# Substitutions in a minibinder against an SCP2 domain-containing protein

The starting design is an 89-residue minibinder that lays its first helix across an SCP2 domain-containing protein from Alphaproteobacteria, with further contacts from its N-terminal loop and third helix.

Target: MTLRSLADLVNDDVALVRRGRYLSTSFIVGIGKDDWLVTVENGKIADVKTPPPLMASSAFAIRASKSVWDALWKPFPAPGYHDIFAMTKSGEMTIDGDLYPMMANLQYLKDILAAPRGNS

Starting design: EYHFPFLDGDTLGPRQIQNFKDLVDLVMSKIRKSKKDNPEILKEAEDLEKQGERVAKRAEKGDLSEEEKEAARKEMRRILSRLFELLKQ

Folding the sequences together gives this model.
């Protein structure tokens, strides 16, 4: 599973887009050695790029190994891998940068990052 | 200044309680790293963490009245706001 389908998975979910409609930001998702730049505009995924463009900026970054992301994205994740914050508490995932956009839109961000779970 | 939409409204369920605990843990991790040489900030943050543990434990029992739920949400907002202010100092 990769983030290439994220826009399709998120942008067709009207309720999810509406829930994030006041959020416009960009952030890094680090999957092993590969960084992905995700850009959100008013709750829609506007762009997903890997690698991030040269000189691109982001508000925050969420990083883990590929196997940790794969565990989160299983249809029925094991306990401890069902939620990004269970993995930040265990140290398997890190979040760095400006925490406020994430804190203000926590449920939206949890939902979009879990969206690949249902897609095979 | 700091708004936490997941604590708005009239509910206080397991997802909201877990989100609160997750945010407290994250902010405390950042405070311990960036404020390691400021014992006054660390002491206040740790007191707030303990307050957060108590309110979360009370809410997890699931027998709160509507008035008690609103008081718990208000306390959670206060704790998170103050922790975020300490992180920014």
């Amino acid at each position: 599973m990769t983030l290439r389908s994220l826009a399709d998975l998120v942008n067709d979910d009207v309720a999810l887009v509406r829930r994030g409609r006041y959020l416009s930001t960009s952030f890094i998702v680090g999957i092993g050695k590969d960084d992905w730049l995700v850009t959100v505009e008013n709750g829609k995924i506007a762009d997903v790029k890997t690698p991030p463009p040269l000189m691109a900026s982001s508000a925050f970054a969420i990083r883990a190994s590929k196997s940790v992301w794969d565990a989160l994205w299983k249809p029925f994740p094991a306990p401890g891998y069902h939620d990004i914050f269970a993995m930040t508490k265990s140290g398997e995932m890190t979040i760095d940068g400006d925490l406020y956009p994430m804190m203000a839109n926590l449920q939206y961000l949890k939902d979009i990052l879990a969206a690949p779970r249902g897609n095979s | 200044e700091y708004h936490f939409p997941f604590l708005d409204g009239d509910t206080l369920g397991p997802r909201q309680i877990q989100n609160f605990k997750d945010l407290v843990d994250l902010v405390m991790s950042k405070i311990r790293k960036s404020k390691k040489d400021n014992p006054e900030i660390l002491k206040e943050a740790e007191d707030l963490e303990k307050q957060g543990e108590r309110v979360a434990k009370r809410a997890e029992k699931g027998d709160l009245s509507e008035e008690e739920k609103e008081a718990a949400r208000k306390e959670m907002r206060r704790i998170l706001s103050r922790l975020f202010e300490l992180l920014k100092q």

The binder's Leu23, Leu26, Phe4 and Phe84 cover a hydrophobic patch formed by the target's Ile95, Leu99, Met102, Met103 and Leu106. Around it, the binder's Asp22, Asp25 and Lys30 form salt bridges, while its N-terminal loop runs past the target's Tyr100 and Ala104.

All structures and binding effects here are computed, not measured, and may be mistaken. Each design makes one substitution in the reference, the best design so far, and is compared with it.

## Asparagine in place of Asp25

The binder's Asp25 forms a salt bridge with the target's Lys89. With asparagine there, the design ranks about the same, so the reference stays. Asn25 only grazes the lysine, which suggests that this charge pair contributes little.

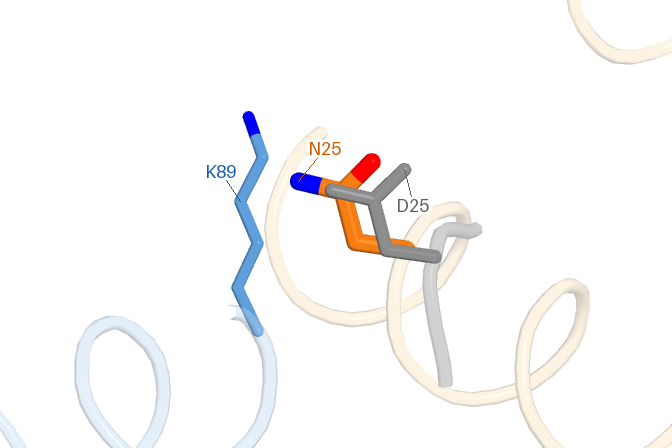
Asparagine in place of Asp25 beside the target's Lys89, with the old side chain gray, the new one orange and target residues blue. The close-ups each come from a single predicted structure, whose polar contacts are dashed; the text goes by what most predictions agree on, which may be fewer bonds.

## Arginine in place of Lys30

The binder's Lys30 hydrogen-bonds to the backbone of the target's Ile95, pairs with Asp96 and rests on Leu99. Arginine leaves the ranking essentially unchanged and is not kept. It holds on to Ile95 and Leu99 but trades the salt bridge for a hydrogen bond to the target's Gly97 backbone, apparently an even exchange.

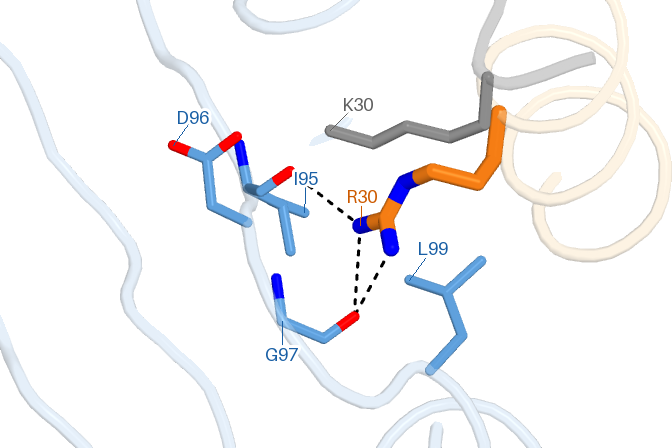
Arginine in place of Lys30, with the target's Ile95, Asp96, Gly97 and Leu99.

## Alanine in place of Asn19

The binder's Asn19 lies against the target's Leu106 and hydrogen-bonds to Lys110. Alanine is expected to hurt, and asparagine stays. The modelled complex is too uncertain for its contacts to be read, though losing the hydrogen-bonding amide is a plausible cause.

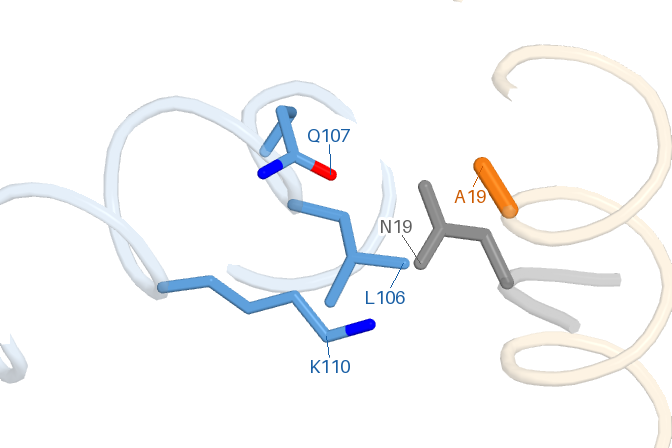
Alanine in place of Asn19, with the target's Leu106, Gln107 and Lys110.

## Asparagine in place of Asp22

The binder's Asp22 touches the target's Phe85 and pairs with Lys110, but also sits near the like-charged Asp83. This design ranks level with the reference, which stands. Asn22 retains only the Phe85 contact, so the lost attraction and the relieved repulsion may cancel.

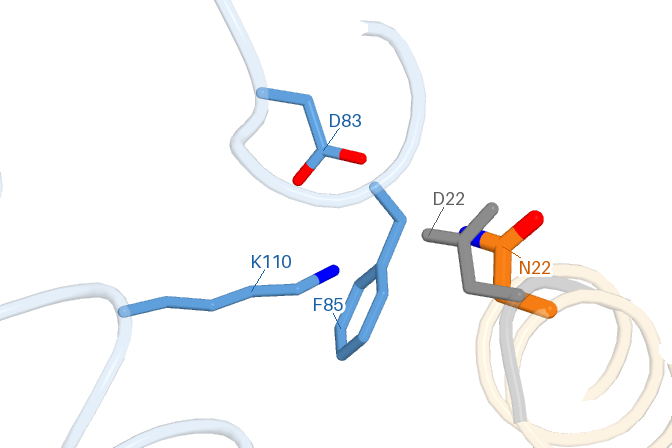
Asparagine in place of Asp22, with the target's Asp83, Phe85 and Lys110.

## Aspartate in place of Phe6

Phe6, in the binder's N-terminal loop, has no consistent contact with the target. The aspartate design is predicted to bind far better and becomes the reference.

Asp6 merely brushes the target's Gln107, too little to explain the gain. Elsewhere, the binder's Asp22 gains a salt bridge to the target's Lys89, and its Leu80 meets Met103, while its Leu26 loses Met102. Replacing an unengaged hydrophobic ring may let the binder seat differently.

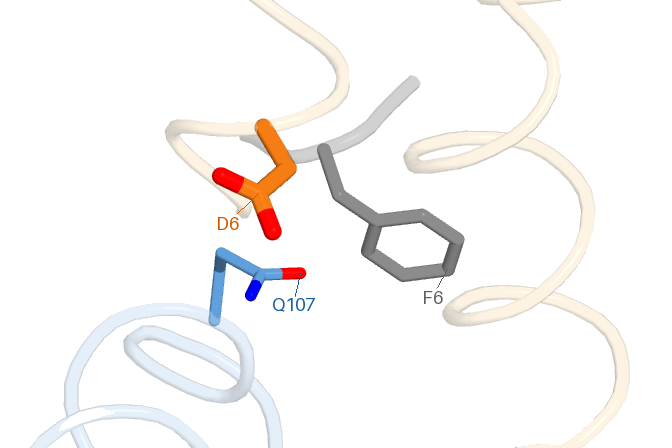
Aspartate in place of Phe6, with the target's Gln107.

## Glutamine in place of Arg15

The binder's Arg15 leans on the target's Gln107. Glutamine ranks better and is carried forward alongside Asp6. It makes only glancing contact with the target's Gln107 and Lys110, while the binder's Pro5 now reaches the target's Tyr22. Removing a positive charge near Lys110 may be what helps.

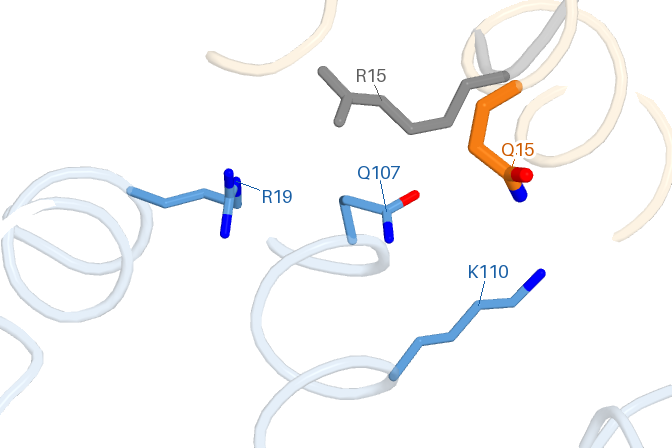
Glutamine in place of Arg15, with the target's Arg19, Gln107 and Lys110.

## Proline in place of Phe84

Phe84, on the binder's third helix, sits against the target's Tyr100 and Met103. Proline ranks lower and is dropped. It touches the same residues, but neighboring contacts shift. Some appear, including a hydrogen bond from the binder's Ser81 backbone to Tyr100, while its His3 loses a backbone hydrogen bond to that tyrosine and its Leu26 leaves the target's Leu99. Proline is smaller and lacks a backbone NH, so it probably disturbs both packing and helix.

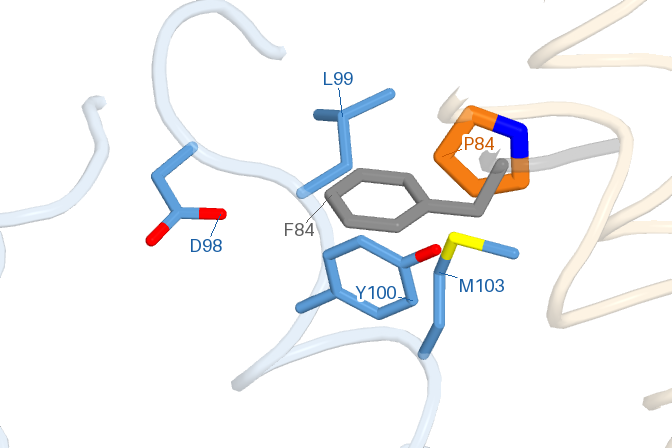
Proline in place of Phe84, with the target's Asp98, Leu99, Tyr100 and Met103.

## Asparagine in place of Asp22, with Asp6 and Gln15 present

In the current reference, the binder's Asp22 pairs with both Lys89 and Lys110 of the target, still near Phe85 and Asp83. Here asparagine ranks worse, so aspartate remains. Asn22 again touches only Phe85, although the binder's Leu26 regains the target's Met102. With Lys89 also engaged, the attraction given up probably outweighs the repulsion removed. A substitution's effect can depend on the rest of the design.

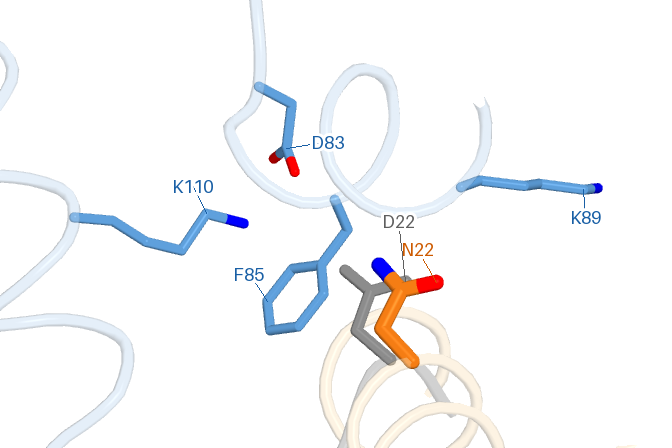
Asparagine in place of Asp22, with the target's Asp83, Phe85, Lys89 and Lys110.

## Glutamate in place of Tyr2

The binder's Tyr2 rests against the target's Tyr100. Glutamate is predicted to bind worse and is set aside. It still reaches Tyr100, but a flexible, charged side chain is probably a poorer partner for that ring than another aromatic.

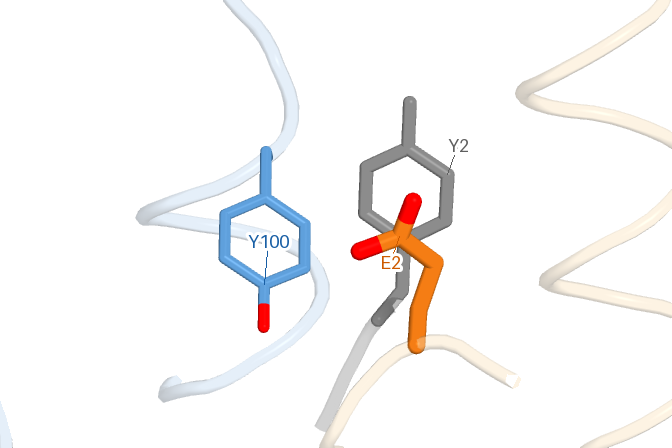
Glutamate in place of Tyr2, with the target's Tyr100.

## Phenylalanine in place of Leu23

The binder's Leu23 nestles against the target's Met103 and Leu106. With phenylalanine the design ranks far lower, and leucine stays. The ring adds contacts with the target's Leu99 and Met102, but the binder's Val27 loses Met103. The likely problem is excess bulk that disrupts neighboring packing, so more contacts need not mean a better fit.

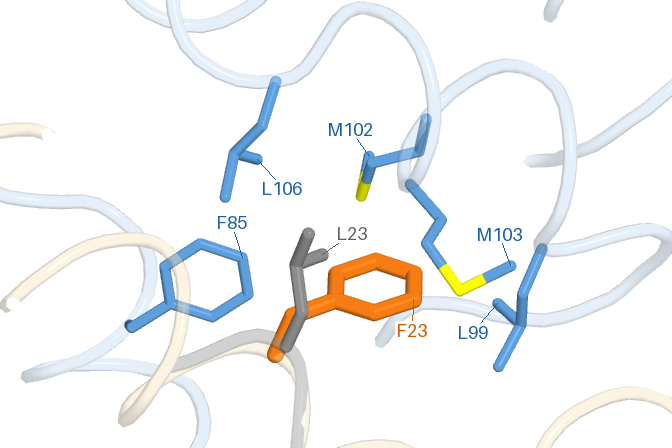
Phenylalanine in place of Leu23, with the target's Phe85, Leu99, Met102, Met103 and Leu106.

## Glutamine in place of Leu26

The binder's Leu26 contacts the target's Phe85, Ile95 and Leu99. Glutamine is expected to hurt greatly and is not adopted. It keeps Phe85 and picks up Met102 but loses Ile95 and Leu99. A polar amide probably gives up water here without finding hydrogen bonds in return.

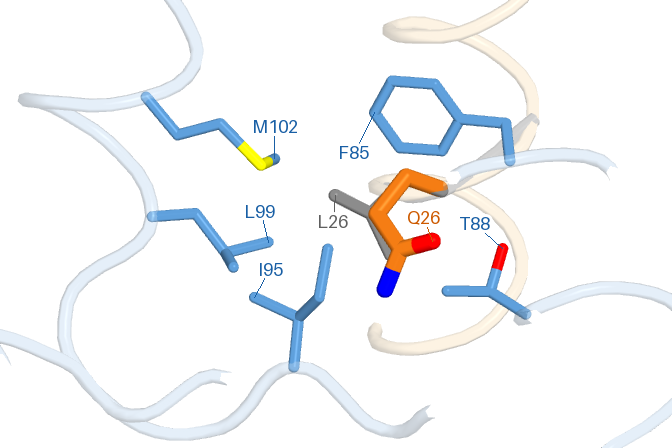
Glutamine in place of Leu26, with the target's Phe85, Thr88, Ile95, Leu99 and Met102.

## Aspartate in place of Tyr2

The binder's Tyr2, lying on the target's Tyr100, now becomes aspartate. The design ranks far worse, leaving the reference unchanged. Asp2 still touches Tyr100, and the binder's Asp6 gains a hydrogen bond to the target's Leu106 backbone, but its Pro5 loses the target's Tyr22. Being shorter than glutamate, aspartate likely offers even less nonpolar surface and may also displace the loop.

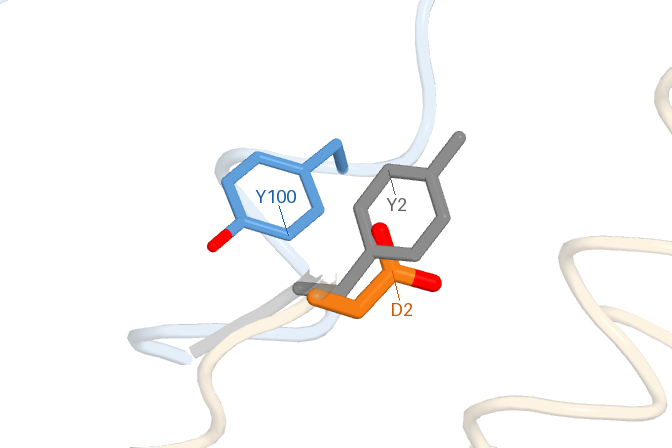
Aspartate in place of Tyr2, with the target's Tyr100.

## Alanine in place of Val27

In the reference, the binder's Val27 meets the target's Met103. Alanine is predicted to bind much worse, so valine is retained. Ala27 has no lasting target contact, and the binder's Lys30 settling onto the target's Leu99 does not compensate. The missing methyl groups probably leave a gap in the hydrophobic packing.

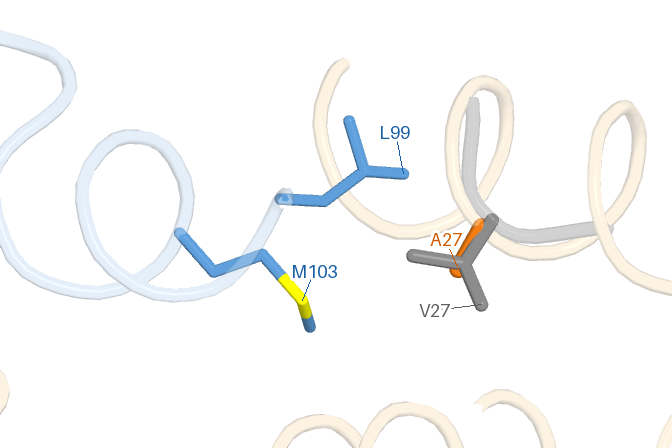
Alanine in place of Val27, with the target's Leu99 and Met103.

## Proline in place of Lys36

The binder's Lys36 lies in a loop clear of the target. Proline makes no appreciable difference to the ranking and is not kept. It is also out of contact, and the loop seems to tolerate its rigidity.

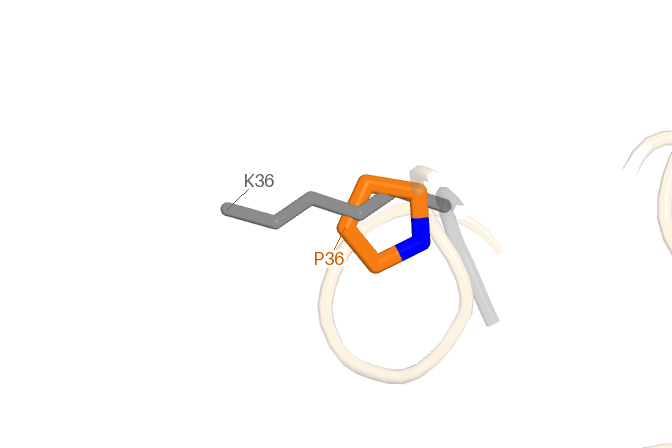
Proline in place of Lys36, with no target residue near enough to show.

## Histidine in place of Pro5

The binder's Pro5 touches the target's Tyr22 and Ala104. Histidine ranks higher and joins Asp6 and Gln15 in the reference. It preserves both contacts and adds a backbone-to-backbone hydrogen bond with Ala104, while the binder's Asp6 settles against the target's Gln107. Unlike proline, histidine has a backbone NH to donate, so the gain may come from the main chain as much as the ring.

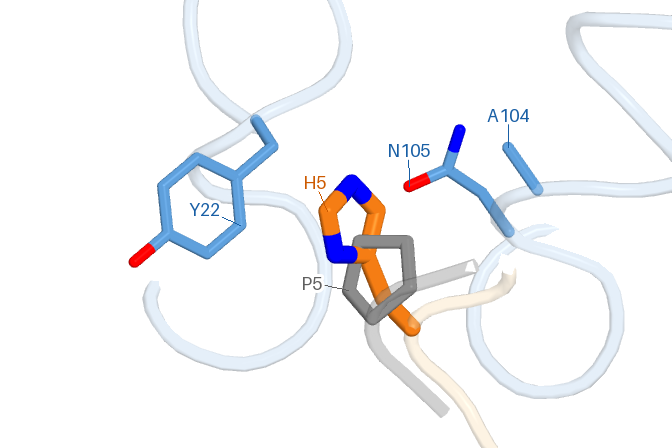
Histidine in place of Pro5, with the target's Tyr22, Ala104 and Asn105.

## Phenylalanine in place of Tyr2

This substitution removes only the hydroxyl from the binder's Tyr2, which contacts the target's Tyr100. The ranking holds about steady, and tyrosine stays. Phe2 makes the same contact. Together with the acidic variants, this suggests that the ring matters and the hydroxyl is dispensable.

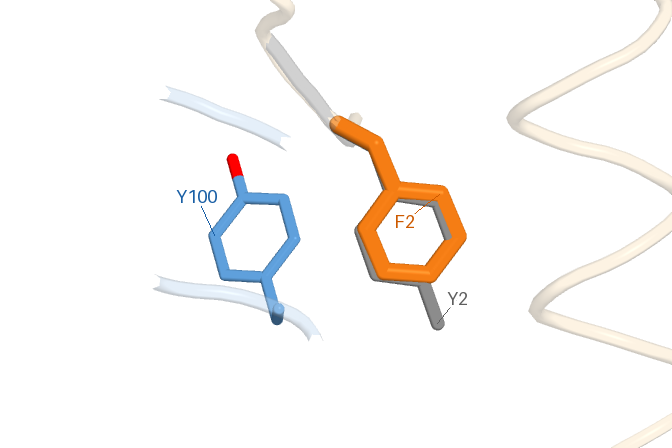
Phenylalanine in place of Tyr2, with the target's Tyr100.

## Phenylalanine in place of Leu26

The binder's Leu26 again starts against the target's Phe85, Ile95 and Leu99. Phenylalanine ranks on a par with it, so the reference is unchanged. The ring keeps those contacts and extends to the target's Thr88 and Met102, while the binder's Lys30 touches Leu99. This site appears to need hydrophobicity but, unlike position 23, has room to spare.

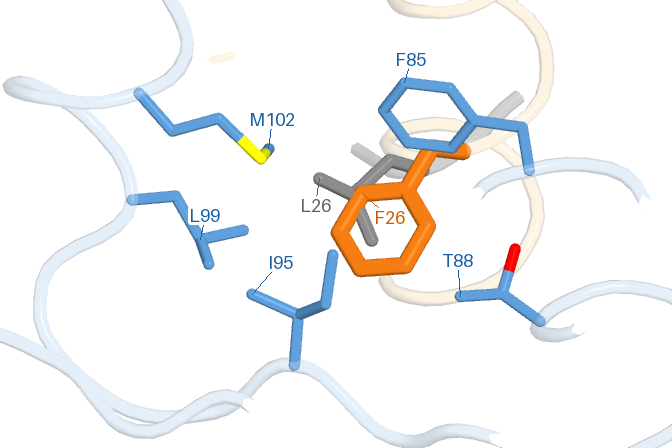
Phenylalanine in place of Leu26, with the target's Phe85, Thr88, Ile95, Leu99 and Met102.

## The final design

The best design carries histidine in place of Pro5, aspartate in place of Phe6 and glutamine in place of Arg15. It ranks far better than the start, and its interface is predicted with confidence. In this model, the binder's Asp6 hydrogen-bonds to the backbone of the target's Gln107, and its Asp22 pairs with Lys110 but no longer with Lys89.

Final design: EYHFHDLDGDTLGPQQIQNFKDLVDLVMSKIRKSKKDNPEILKEAEDLEKQGERVAKRAEKGDLSEEEKEAARKEMRRILSRLFELLKQ

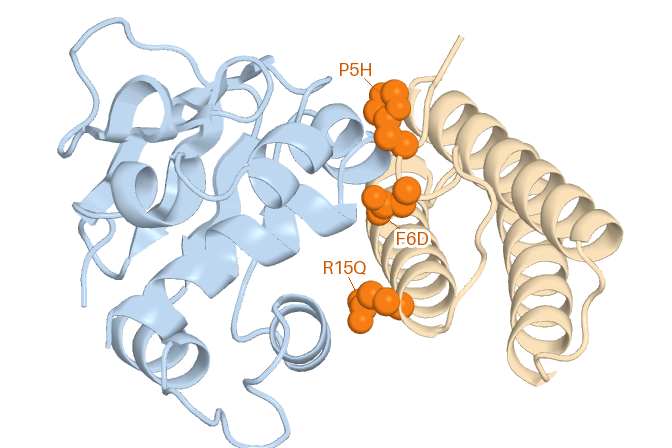
The final complex, with the target pale blue, the binder pale orange and side chains that differ from the start as orange spheres.

## What this target wants from a binder

The predictions favor a closely fitted hydrophobic center over the target's Phe85, Ile95, Leu99, Met103 and Leu106. On the binder, that means leucine at 23, leucine or phenylalanine at 26, valine at 27 and phenylalanine at 84. They disfavor a bulky ring at 23, a polar amide at 26, alanine at 27 and proline at 84.

In the binder's N-terminal loop, they favor an aromatic rather than an acid at 2, facing the target's Tyr100. They also prefer histidine at 5, whose backbone can bond to the target's Ala104, and aspartate over phenylalanine at 6.

Near the target's Lys110, the preferred binder residues are neutral glutamine at 15, hydrogen-bonding asparagine at 19 and negatively charged aspartate at 22. Binder positions 25, 30 and 36 look more forgiving, although each was tested with only one alternative.